Antibody Fv variants against a DUF2197 domain-containing protein from Bacillota

The site on this Bacillota DUF2197 domain-containing protein posed a mixed chemical problem. Exposed phenylalanine and leucine side chains lay among arginines and histidines, so a binder had to cover nonpolar surface while accommodating charged and polar neighbours.

Target sequence: MNECCFECNKKLEGDEIAIYRRLVNRGATKYLCIDCLSKHFRCTRTLILERIEHFKEIGCTLFCK

Starting Fv sequences: VH: EVQLVESGGGLVKPGGSLRLSCAASGFTFSDGPSHWVRQTPEKRLEWVATISYDSNEKYFPDSVKGRFTISRDNAKNSLYLQMNSLRAEDTAVYYCARVNHLNLEYLEHGFDVWGQGTTVTVSS VL: DIVMTQTPLSLSVTPGQPASISCKSSQRLYPRLYHIFFNWYLQKPGQSPQLLIYYASRRASGVPDRFSGSGSGTDFTLKISRVEAEDVGVYYCMQDLDDPITFGGGTKVEIK

Predicted structure:
Amino acid sequence: MNECCFECNKKLEGDEIAIYRRLVNRGATKYLCIDCLSKHFRCTRTLILERIEHFKEIGCTLFCK
Amino acid sequence: EVQLVESGGGLVKPGGSLRLSCAASGFTFSDGPSHWVRQTPEKRLEWVATISYDSNEKYFPDSVKGRFTISRDNAKNSLYLQMNSLRAEDTAVYYCARVNHLNLEYLEHGFDVWGQGTTVTVSS
Amino acid sequence: DIVMTQTPLSLSVTPGQPASISCKSSQRLYPRLYHIFFNWYLQKPGQSPQLLIYYASRRASGVPDRFSGSGSGTDFTLKISRVEAEDVGVYYCMQDLDDPITFGGGTKVEIK
Repeated sequence: MNECCFECNKKLEGDEIAIYRRLVNRGATKYLCIDCLSKHFRCTRTLILERIEHFKEIGCTLFCK
Repeated sequence: EVQLVESGGGLVKPGGSLRLSCAASGFTFSDGPSHWVRQTPEKRLEWVATISYDSNEKYFPDSVKGRFTISRDNAKNSLYLQMNSLRAEDTAVYYCARVNHLNLEYLEHGFDVWGQGTTVTVSS
Repeated sequence: DIVMTQTPLSLSVTPGQPASISCKSSQRLYPRLYHIFFNWYLQKPGQSPQLLIYYASRRASGVPDRFSGSGSGTDFTLKISRVEAEDVGVYYCMQDLDDPITFGGGTKVEIK
């Protein structure tokens, strides 16, 4: 998957796409990297990473193993 | 209990400097960015500074850029605002603030925790 | 900078009656990430500001349901369905769509 962040053009990893789809829009076709996402919500990268781990722990199928 | 407590305000002459502190407790301070917002004597609210959780990104409006510096010490749960080249228009009550992200299922927004404020007066 | 203009500047309300506060932005506040980054705050006398509404219409935790926010584009409204004595203070709108963050000038609400 060769998706890039819509704002900063960084190459995206699968969990970044997954967390964007889970937290912002499940049907999205454009995505933000964790840095840009956290800036918009005034939160940290760490918070977003913890949410990724939370969703993996509860079995959300959007996330890679 | 979640608290932010500002200190370090006082009276200072134009051109002077002052350092404000904000002590955080009751939450994981190192997880999030921190912000300074000031309230002028006319009761207007103005955003002043933001610092990322790791201090690698710092943001300021043009009105204070180059004069104010923001820093944090995560080991001490503390946030600082260094104010230099102070002007009369910097007179205000200075608040530190954060965004609360307690819900794990979605992202909230808005400054939901503010300190009590510390007063800075810049006057001849 | 996005200028946020509140009206009225002050209002006196009989207890139990509705109140409405308007905030207009100098530029359209388009949804970003499926949210309008627009907030309302209340500063009660002698207190720090407290968050009432975020995303234009969602009540913050602990905020009574007599407070409601609405609006889009440039026009936003805060309504209090039945004003109580504890609602006295200055109300501020805020946008976080574009840097810098900017606040409205405030609307003072009093009981008459």

All structures and effects reported here came from computational assessment of the predicted interface, not from measurement. Numbering is sequential along each chain, and binder residues are marked heavy-chain or light-chain. Each trial was compared with the template, the best design up to that point.

Trial 1. Light-chain F37W enlarged a CDR-L1 ring that rested against target His40 and Phe41. Predicted affinity was essentially unchanged, and the template was kept. The tryptophan touched Phe41 but not His40, apparently gaining nothing from its size.

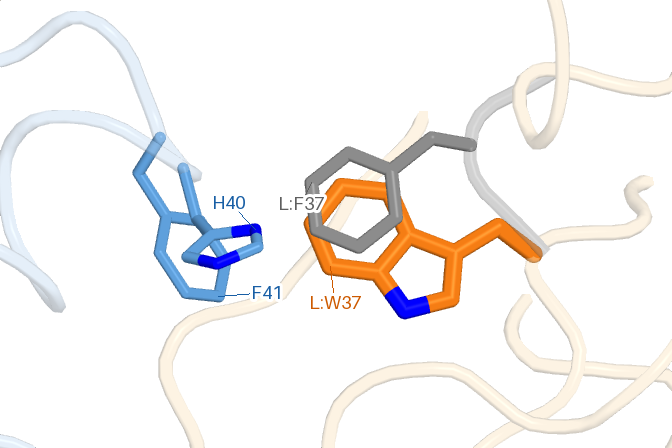
Light-chain F37W beside target His40 and Phe41, with the old side chain gray, the new one orange and target residues blue. Dashes in these pictures mark polar contacts in a single prediction; some don't hold up in repeat predictions, and the text doesn't count them.

Trial 2. Heavy-chain V99W+L104Q was combined with light-chain I101N. The valine and isoleucine had contacted target Arg42, and the leucine target Arg51 and His54. The set was predicted to impair binding. No reliable binding geometry emerged, so lost nonpolar contact and crowding by tryptophan were only possible causes.

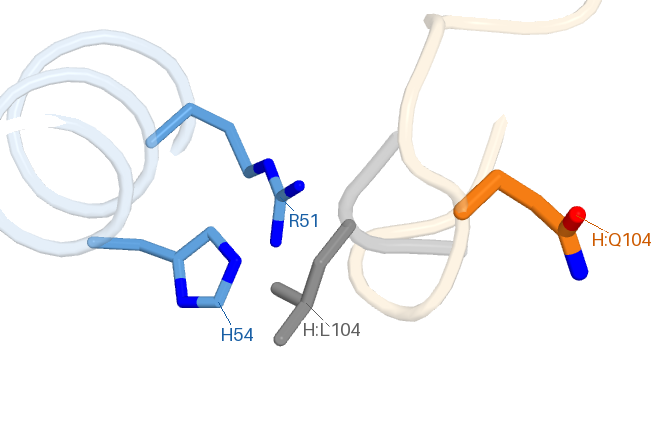
Heavy-chain L104Q with target Arg51 and His54.

Trial 3. Light-chain Y55F removed the hydroxyl from a CDR-L2 ring lying against target Phe41. The modelled interface improved, and this variant became the template. The ring contact persisted, and heavy-chain His101 gained a hydrogen bond to the target Arg42 backbone. A wholly nonpolar ring probably suited the surroundings of Phe41 better.

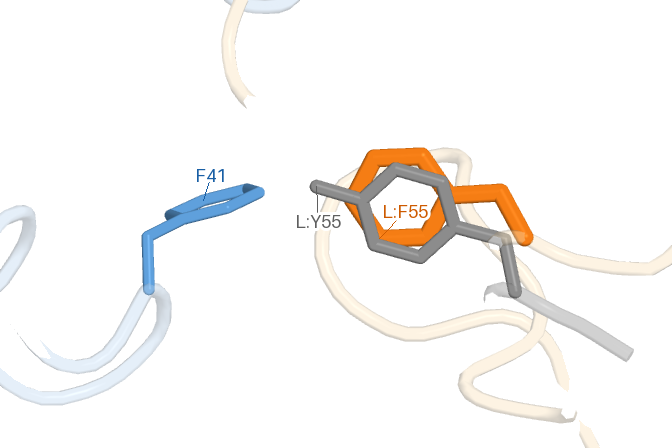
Light-chain Y55F with target Phe41.

Trial 4. Light-chain F37W+D99Y changed the ring against target His40 and Phe41, along with a CDR-L3 aspartate that had no consistent target contact. Predicted affinity fell sharply. The Fv could not be placed with confidence, leaving each mutation's role unresolved.

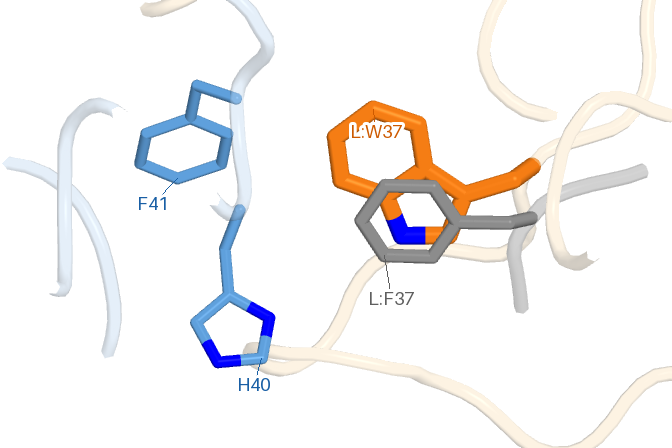
Light-chain F37W with target His40 and Phe41.

Trial 5. Light-chain D99Y alone replaced that aspartate. It was predicted to destabilize the complex severely, and no dependable arrangement was found. Negative charge may have helped near target Arg42 in this template, but direct contacts did not explain the loss.

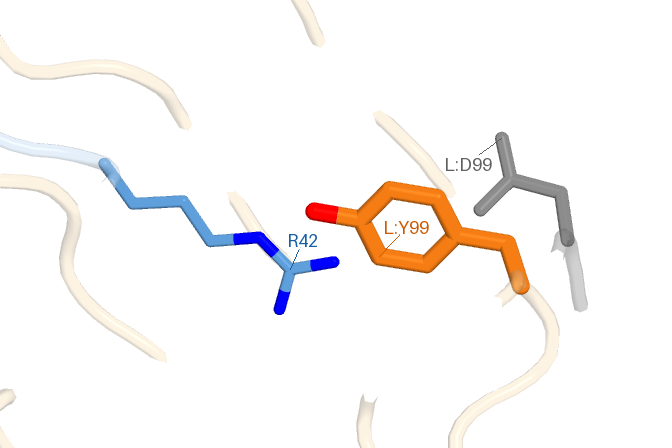
Light-chain D99Y with target Arg42.

Trial 6. Heavy-chain H109T, at a CDR-H3 histidine that grazed target Arg42, was paired with light-chain D99Y. The modelled interface deteriorated greatly. The binding geometry remained uncertain, so threonine evidently did not offset the tyrosine substitution.

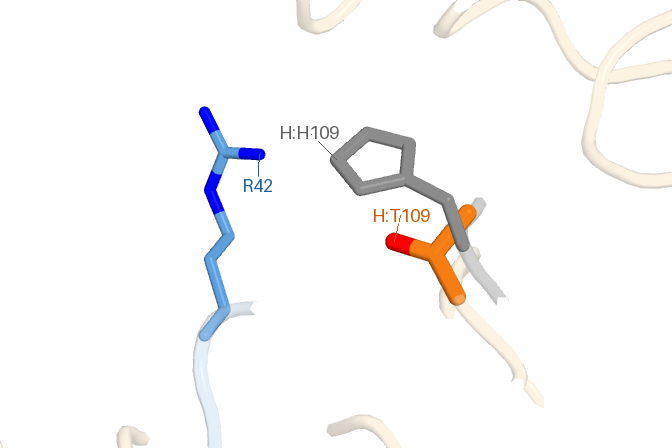
Heavy-chain H109T with target Arg42.

Trial 7. Heavy-chain H109T joined light-chain F37W+D99Y, altering the histidine near target Arg42, the ring on target His40 and Phe41, and the aspartate. Predicted affinity fell. The threonine had no lasting contact, the tryptophan met Phe41, and the tyrosine only brushed Arg42. That arginine lost heavy-chain contacts and lay near the like-charged light-chain Arg32, which may have been costly.

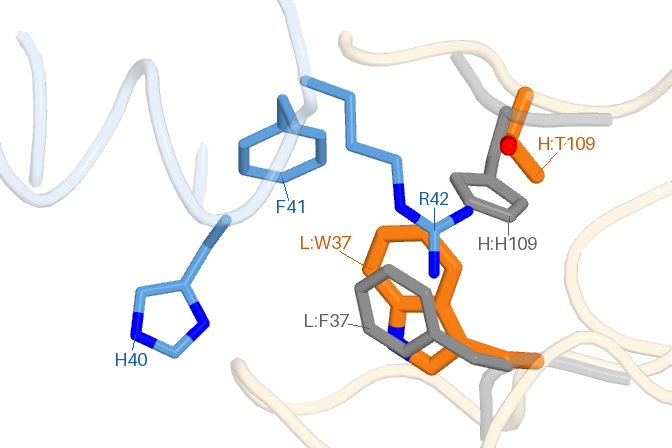
Light-chain F37W and heavy-chain H109T with target His40, Phe41 and Arg42.

Trial 8. Heavy-chain N103E accompanied light-chain F37V. The asparagine's backbone had hydrogen-bonded to target Arg51, while the phenylalanine covered target His40 and Phe41. The pair was predicted to impair binding severely. No trustworthy structure resulted, although valine plausibly covered too little of the aromatic patch.

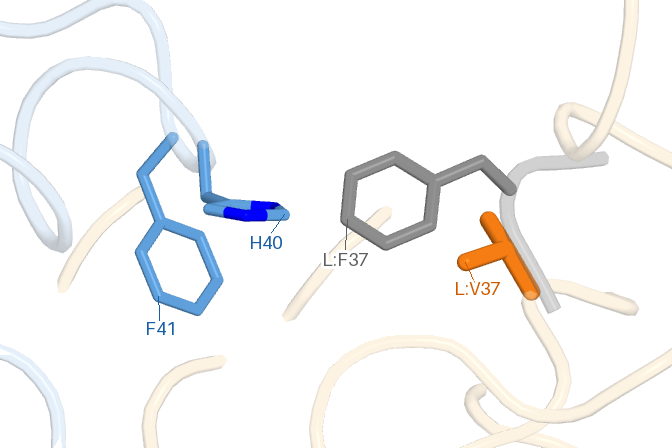
Light-chain F37V with target His40 and Phe41.

Trial 9. Heavy-chain D112T, in CDR-H3, was combined with light-chain F37W+D99Y. Of the old residues, only the phenylalanine consistently touched the target, at His40 and Phe41. Predicted affinity rose, and all three mutations entered the template. The tryptophan lay against target Arg42, the tyrosine skimmed it, and heavy-chain Leu107 reached target Leu47. Comparison with trial 4 isolated D112T as decisive in this background. The threonine made no persistent target contact, suggesting an indirect effect through loop shape or charge.

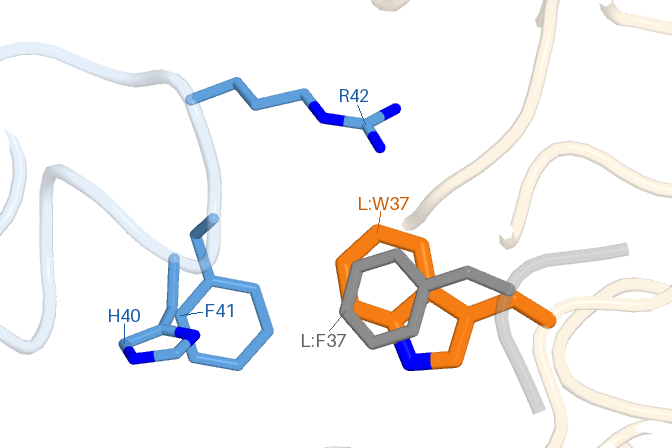
Light-chain F37W with target His40, Phe41 and Arg42.

Trial 10. Heavy-chain H101W+H109T replaced two CDR-H3 histidines. The first had contacted target Leu47 and hydrogen-bonded through its backbone to target Arg51, while the second scarcely reached target Arg42. The pair was predicted to stabilize the complex and was carried forward. The tryptophan kept both interactions and added target Cys43, and the threonine settled against target Phe41. Light-chain Tyr34 and His35 also gained hydrogen bonds to the target backbone. Fuller nonpolar coverage probably helped, though neither mutation could be credited alone.

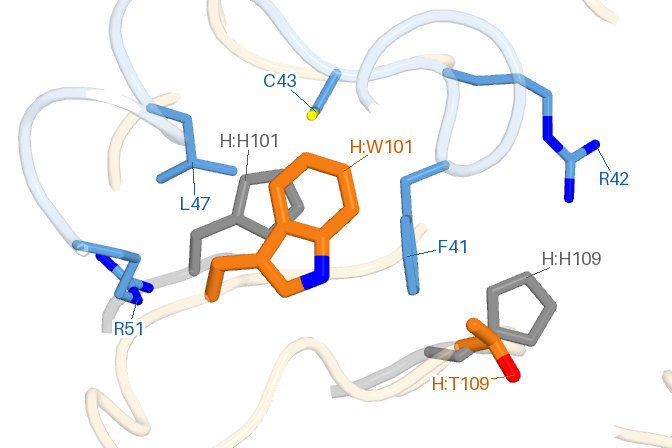
Heavy-chain H101W+H109T with target Phe41, Arg42, Cys43, Leu47 and Arg51.

Trial 11. Light-chain W37F restored phenylalanine where the tryptophan now rested on target Phe41. The modelled interface deteriorated, so tryptophan stayed. The smaller ring made no consistent contact, suggesting that this template, unlike the starting design, needed the longer reach.

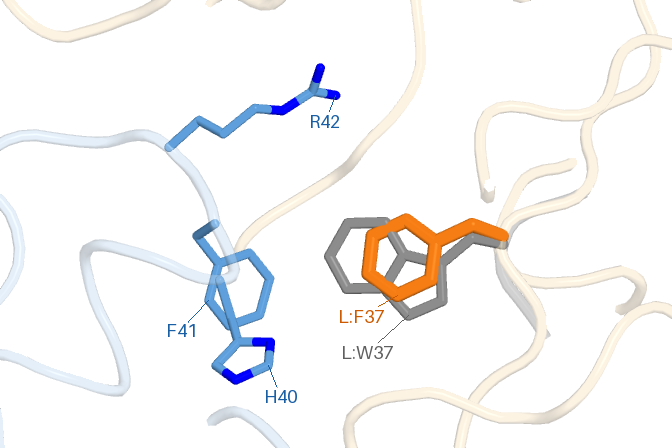
Light-chain W37F with target His40, Phe41 and Arg42.

Trial 12. Heavy-chain L107P came with light-chain W37F+Y99D. The leucine had contacted target Leu23, Phe41 and Leu47, the tryptophan touched Phe41, and the tyrosine hydrogen-bonded to target Arg42. Predicted affinity fell steeply. The phenylalanine retained Phe41 and the aspartate formed a salt bridge with Arg42, but proline missed Leu47, and heavy-chain Tyr53 left target Cys43 and Thr44. Proline may have distorted CDR-H3, although its effect was not isolated.

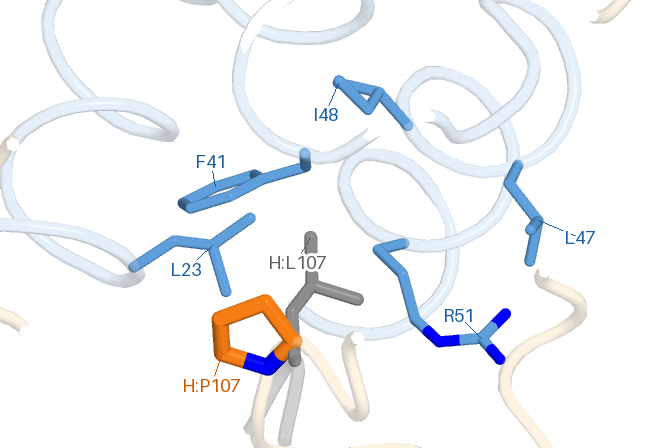
Heavy-chain L107P with target Leu23, Phe41, Leu47, Ile48 and Arg51.

Trial 13. Light-chain Y99N shortened the residue hydrogen-bonded to target Arg42. Predicted binding held level, and the template was retained. Asparagine had no regular target contact, implying that the hydrogen bond contributed little.

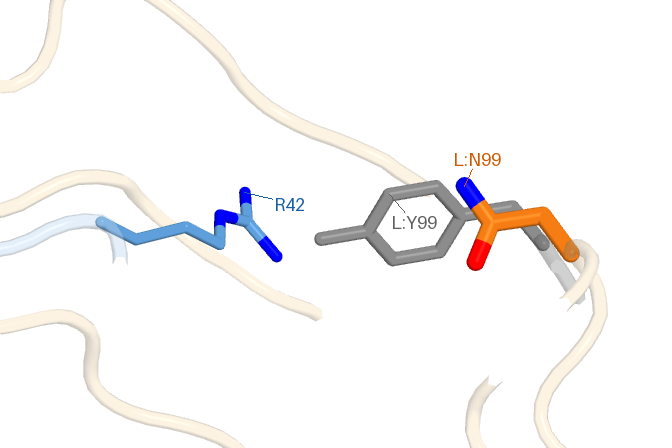
Light-chain Y99N with target Arg42.

Trial 14. Light-chain Y99F removed just the hydroxyl that bonded to target Arg42. The modelled interface was about as good as before, and tyrosine remained. Phenylalanine lay against the arginine instead, again suggesting that the bond was dispensable.

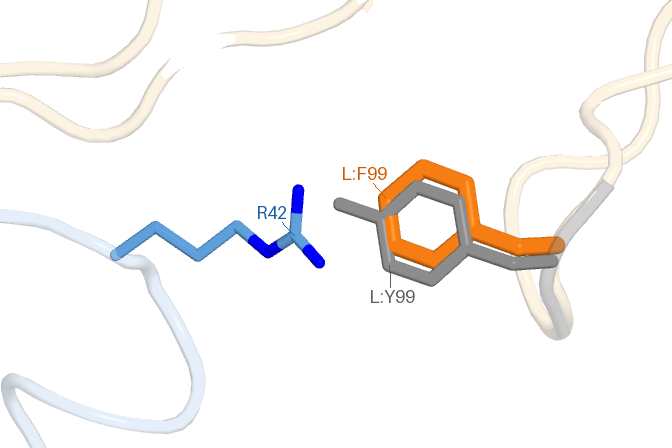
Light-chain Y99F with target Arg42.

Trial 15. Heavy-chain Y53W enlarged a CDR-H2 ring touching target Cys43 and Thr44. Predicted affinity hardly moved, and the mutation was not adopted. Tryptophan contacted only Thr44, so its extra surface apparently went unused.

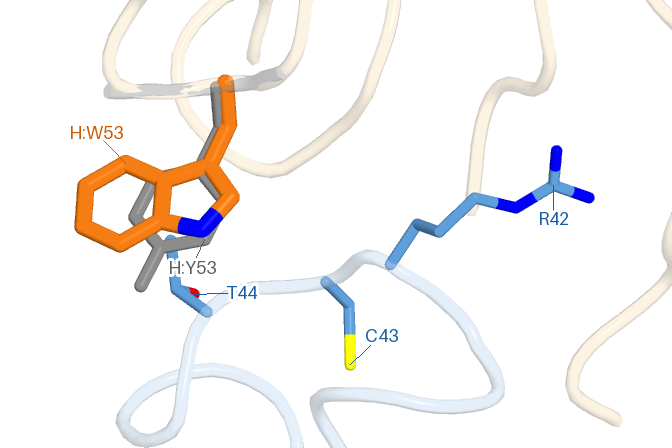
Heavy-chain Y53W with target Arg42, Cys43 and Thr44.

Trial 16. Heavy-chain D31I altered a CDR-H1 residue whose backbone hydrogen-bonded to that of target Thr44. No appreciable change in binding was predicted, and the template stood. Isoleucine kept the bond and added nonpolar contact with target Thr44 and Leu47. Heavy-chain Glu105, however, lost its hydrogen bond to target His54, perhaps cancelling any gain.

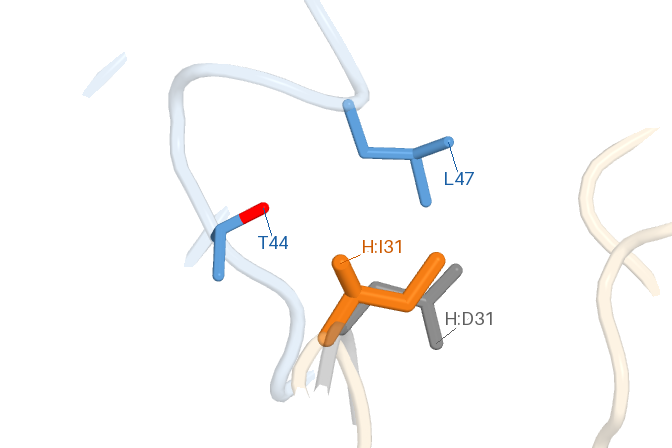
Heavy-chain D31I with target Thr44 and Leu47.

Trial 17. Heavy-chain G32Y+Y106D was combined with light-chain L33S. The glycine and tyrosine had marginal contact with target Arg42 and Arg22, respectively, while the leucine sat against target His40 and Phe41. The set was predicted to destabilize the complex greatly. No well-defined binding mode remained. Lost leucine packing or bulk in place of glycine could have contributed.

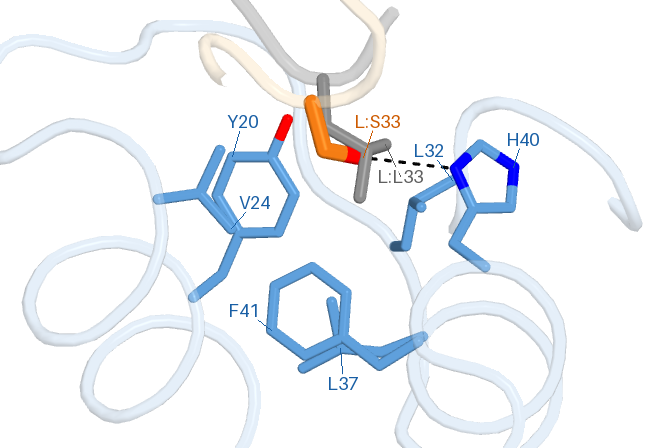
Light-chain L33S with target Tyr20, Val24, Leu32, Leu37, His40 and Phe41.

Trial 18. Heavy-chain L104D placed a carboxylate where a CDR-H3 leucine rested on target His54. Predicted affinity fell markedly. Aspartate only grazed target Arg22, His54 and Phe55, and heavy-chain Glu105 lost its bond to His54. Despite nearby arginines, this position appeared to favor a nonpolar side chain, consistent with trial 2.

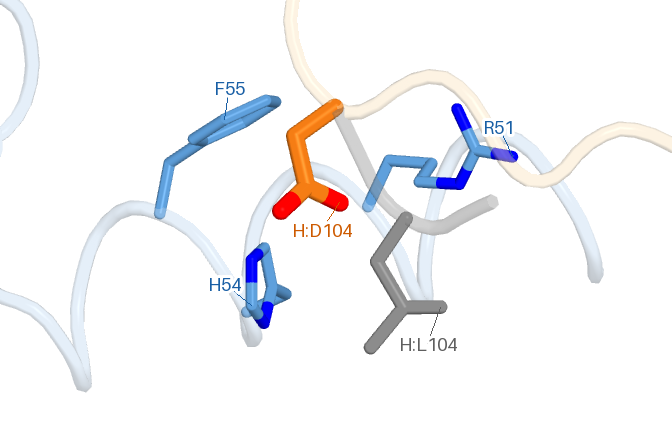
Heavy-chain L104D with target Arg51, His54 and Phe55.

The best design overall was that of trial 10, carrying heavy-chain H101W+H109T+D112T and light-chain F37W+Y55F+D99Y. Its interface was modelled with confidence, and its predicted binding was far better than that of the starting design.

Final Fv sequences: VH: EVQLVESGGGLVKPGGSLRLSCAASGFTFSDGPSHWVRQTPEKRLEWVATISYDSNEKYFPDSVKGRFTISRDNAKNSLYLQMNSLRAEDTAVYYCARVNWLNLEYLETGFTVWGQGTTVTVSS VL: DIVMTQTPLSLSVTPGQPASISCKSSQRLYPRLYHIWFNWYLQKPGQSPQLLIYFASRRASGVPDRFSGSGSGTDFTLKISRVEAEDVGVYYCMQDLDYPITFGGGTKVEIK

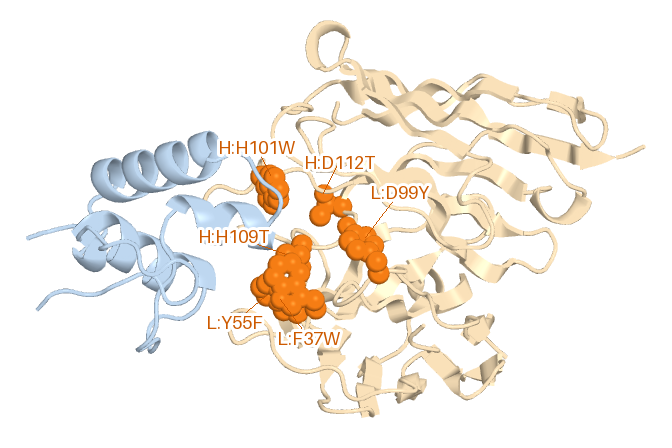
The whole final complex, with the target pale blue, the binder pale orange and side chains that differ from the start as orange spheres.

Overall, the predictions favored a largely nonpolar enclosure of target Phe41 by light-chain Leu33, Trp37 and Phe55 and heavy-chain Leu107 and Thr109. Alongside it, they favored a large aromatic at heavy-chain 101 over target Cys43 and Leu47, tested only together with Thr109, and leucine at heavy-chain 104 against target His54. In the best model, acidic heavy-chain Glu105 and light-chain Asp96 paired with target Arg22 and Arg42, respectively, though neither was varied. Threonine was preferred to aspartate at heavy-chain 112 when light-chain Trp37 and Tyr99 were present.

Heavy-chain 31 and 53 and light-chain 99 tolerated the single substitutions tried in the final template. The predictions argued against aspartate at heavy-chain 104, a smaller ring at light-chain 37 in that template, and light-chain D99Y without heavy-chain D112T. From combined mutations only, they also cautioned against proline at heavy-chain 107 and serine at light-chain 33.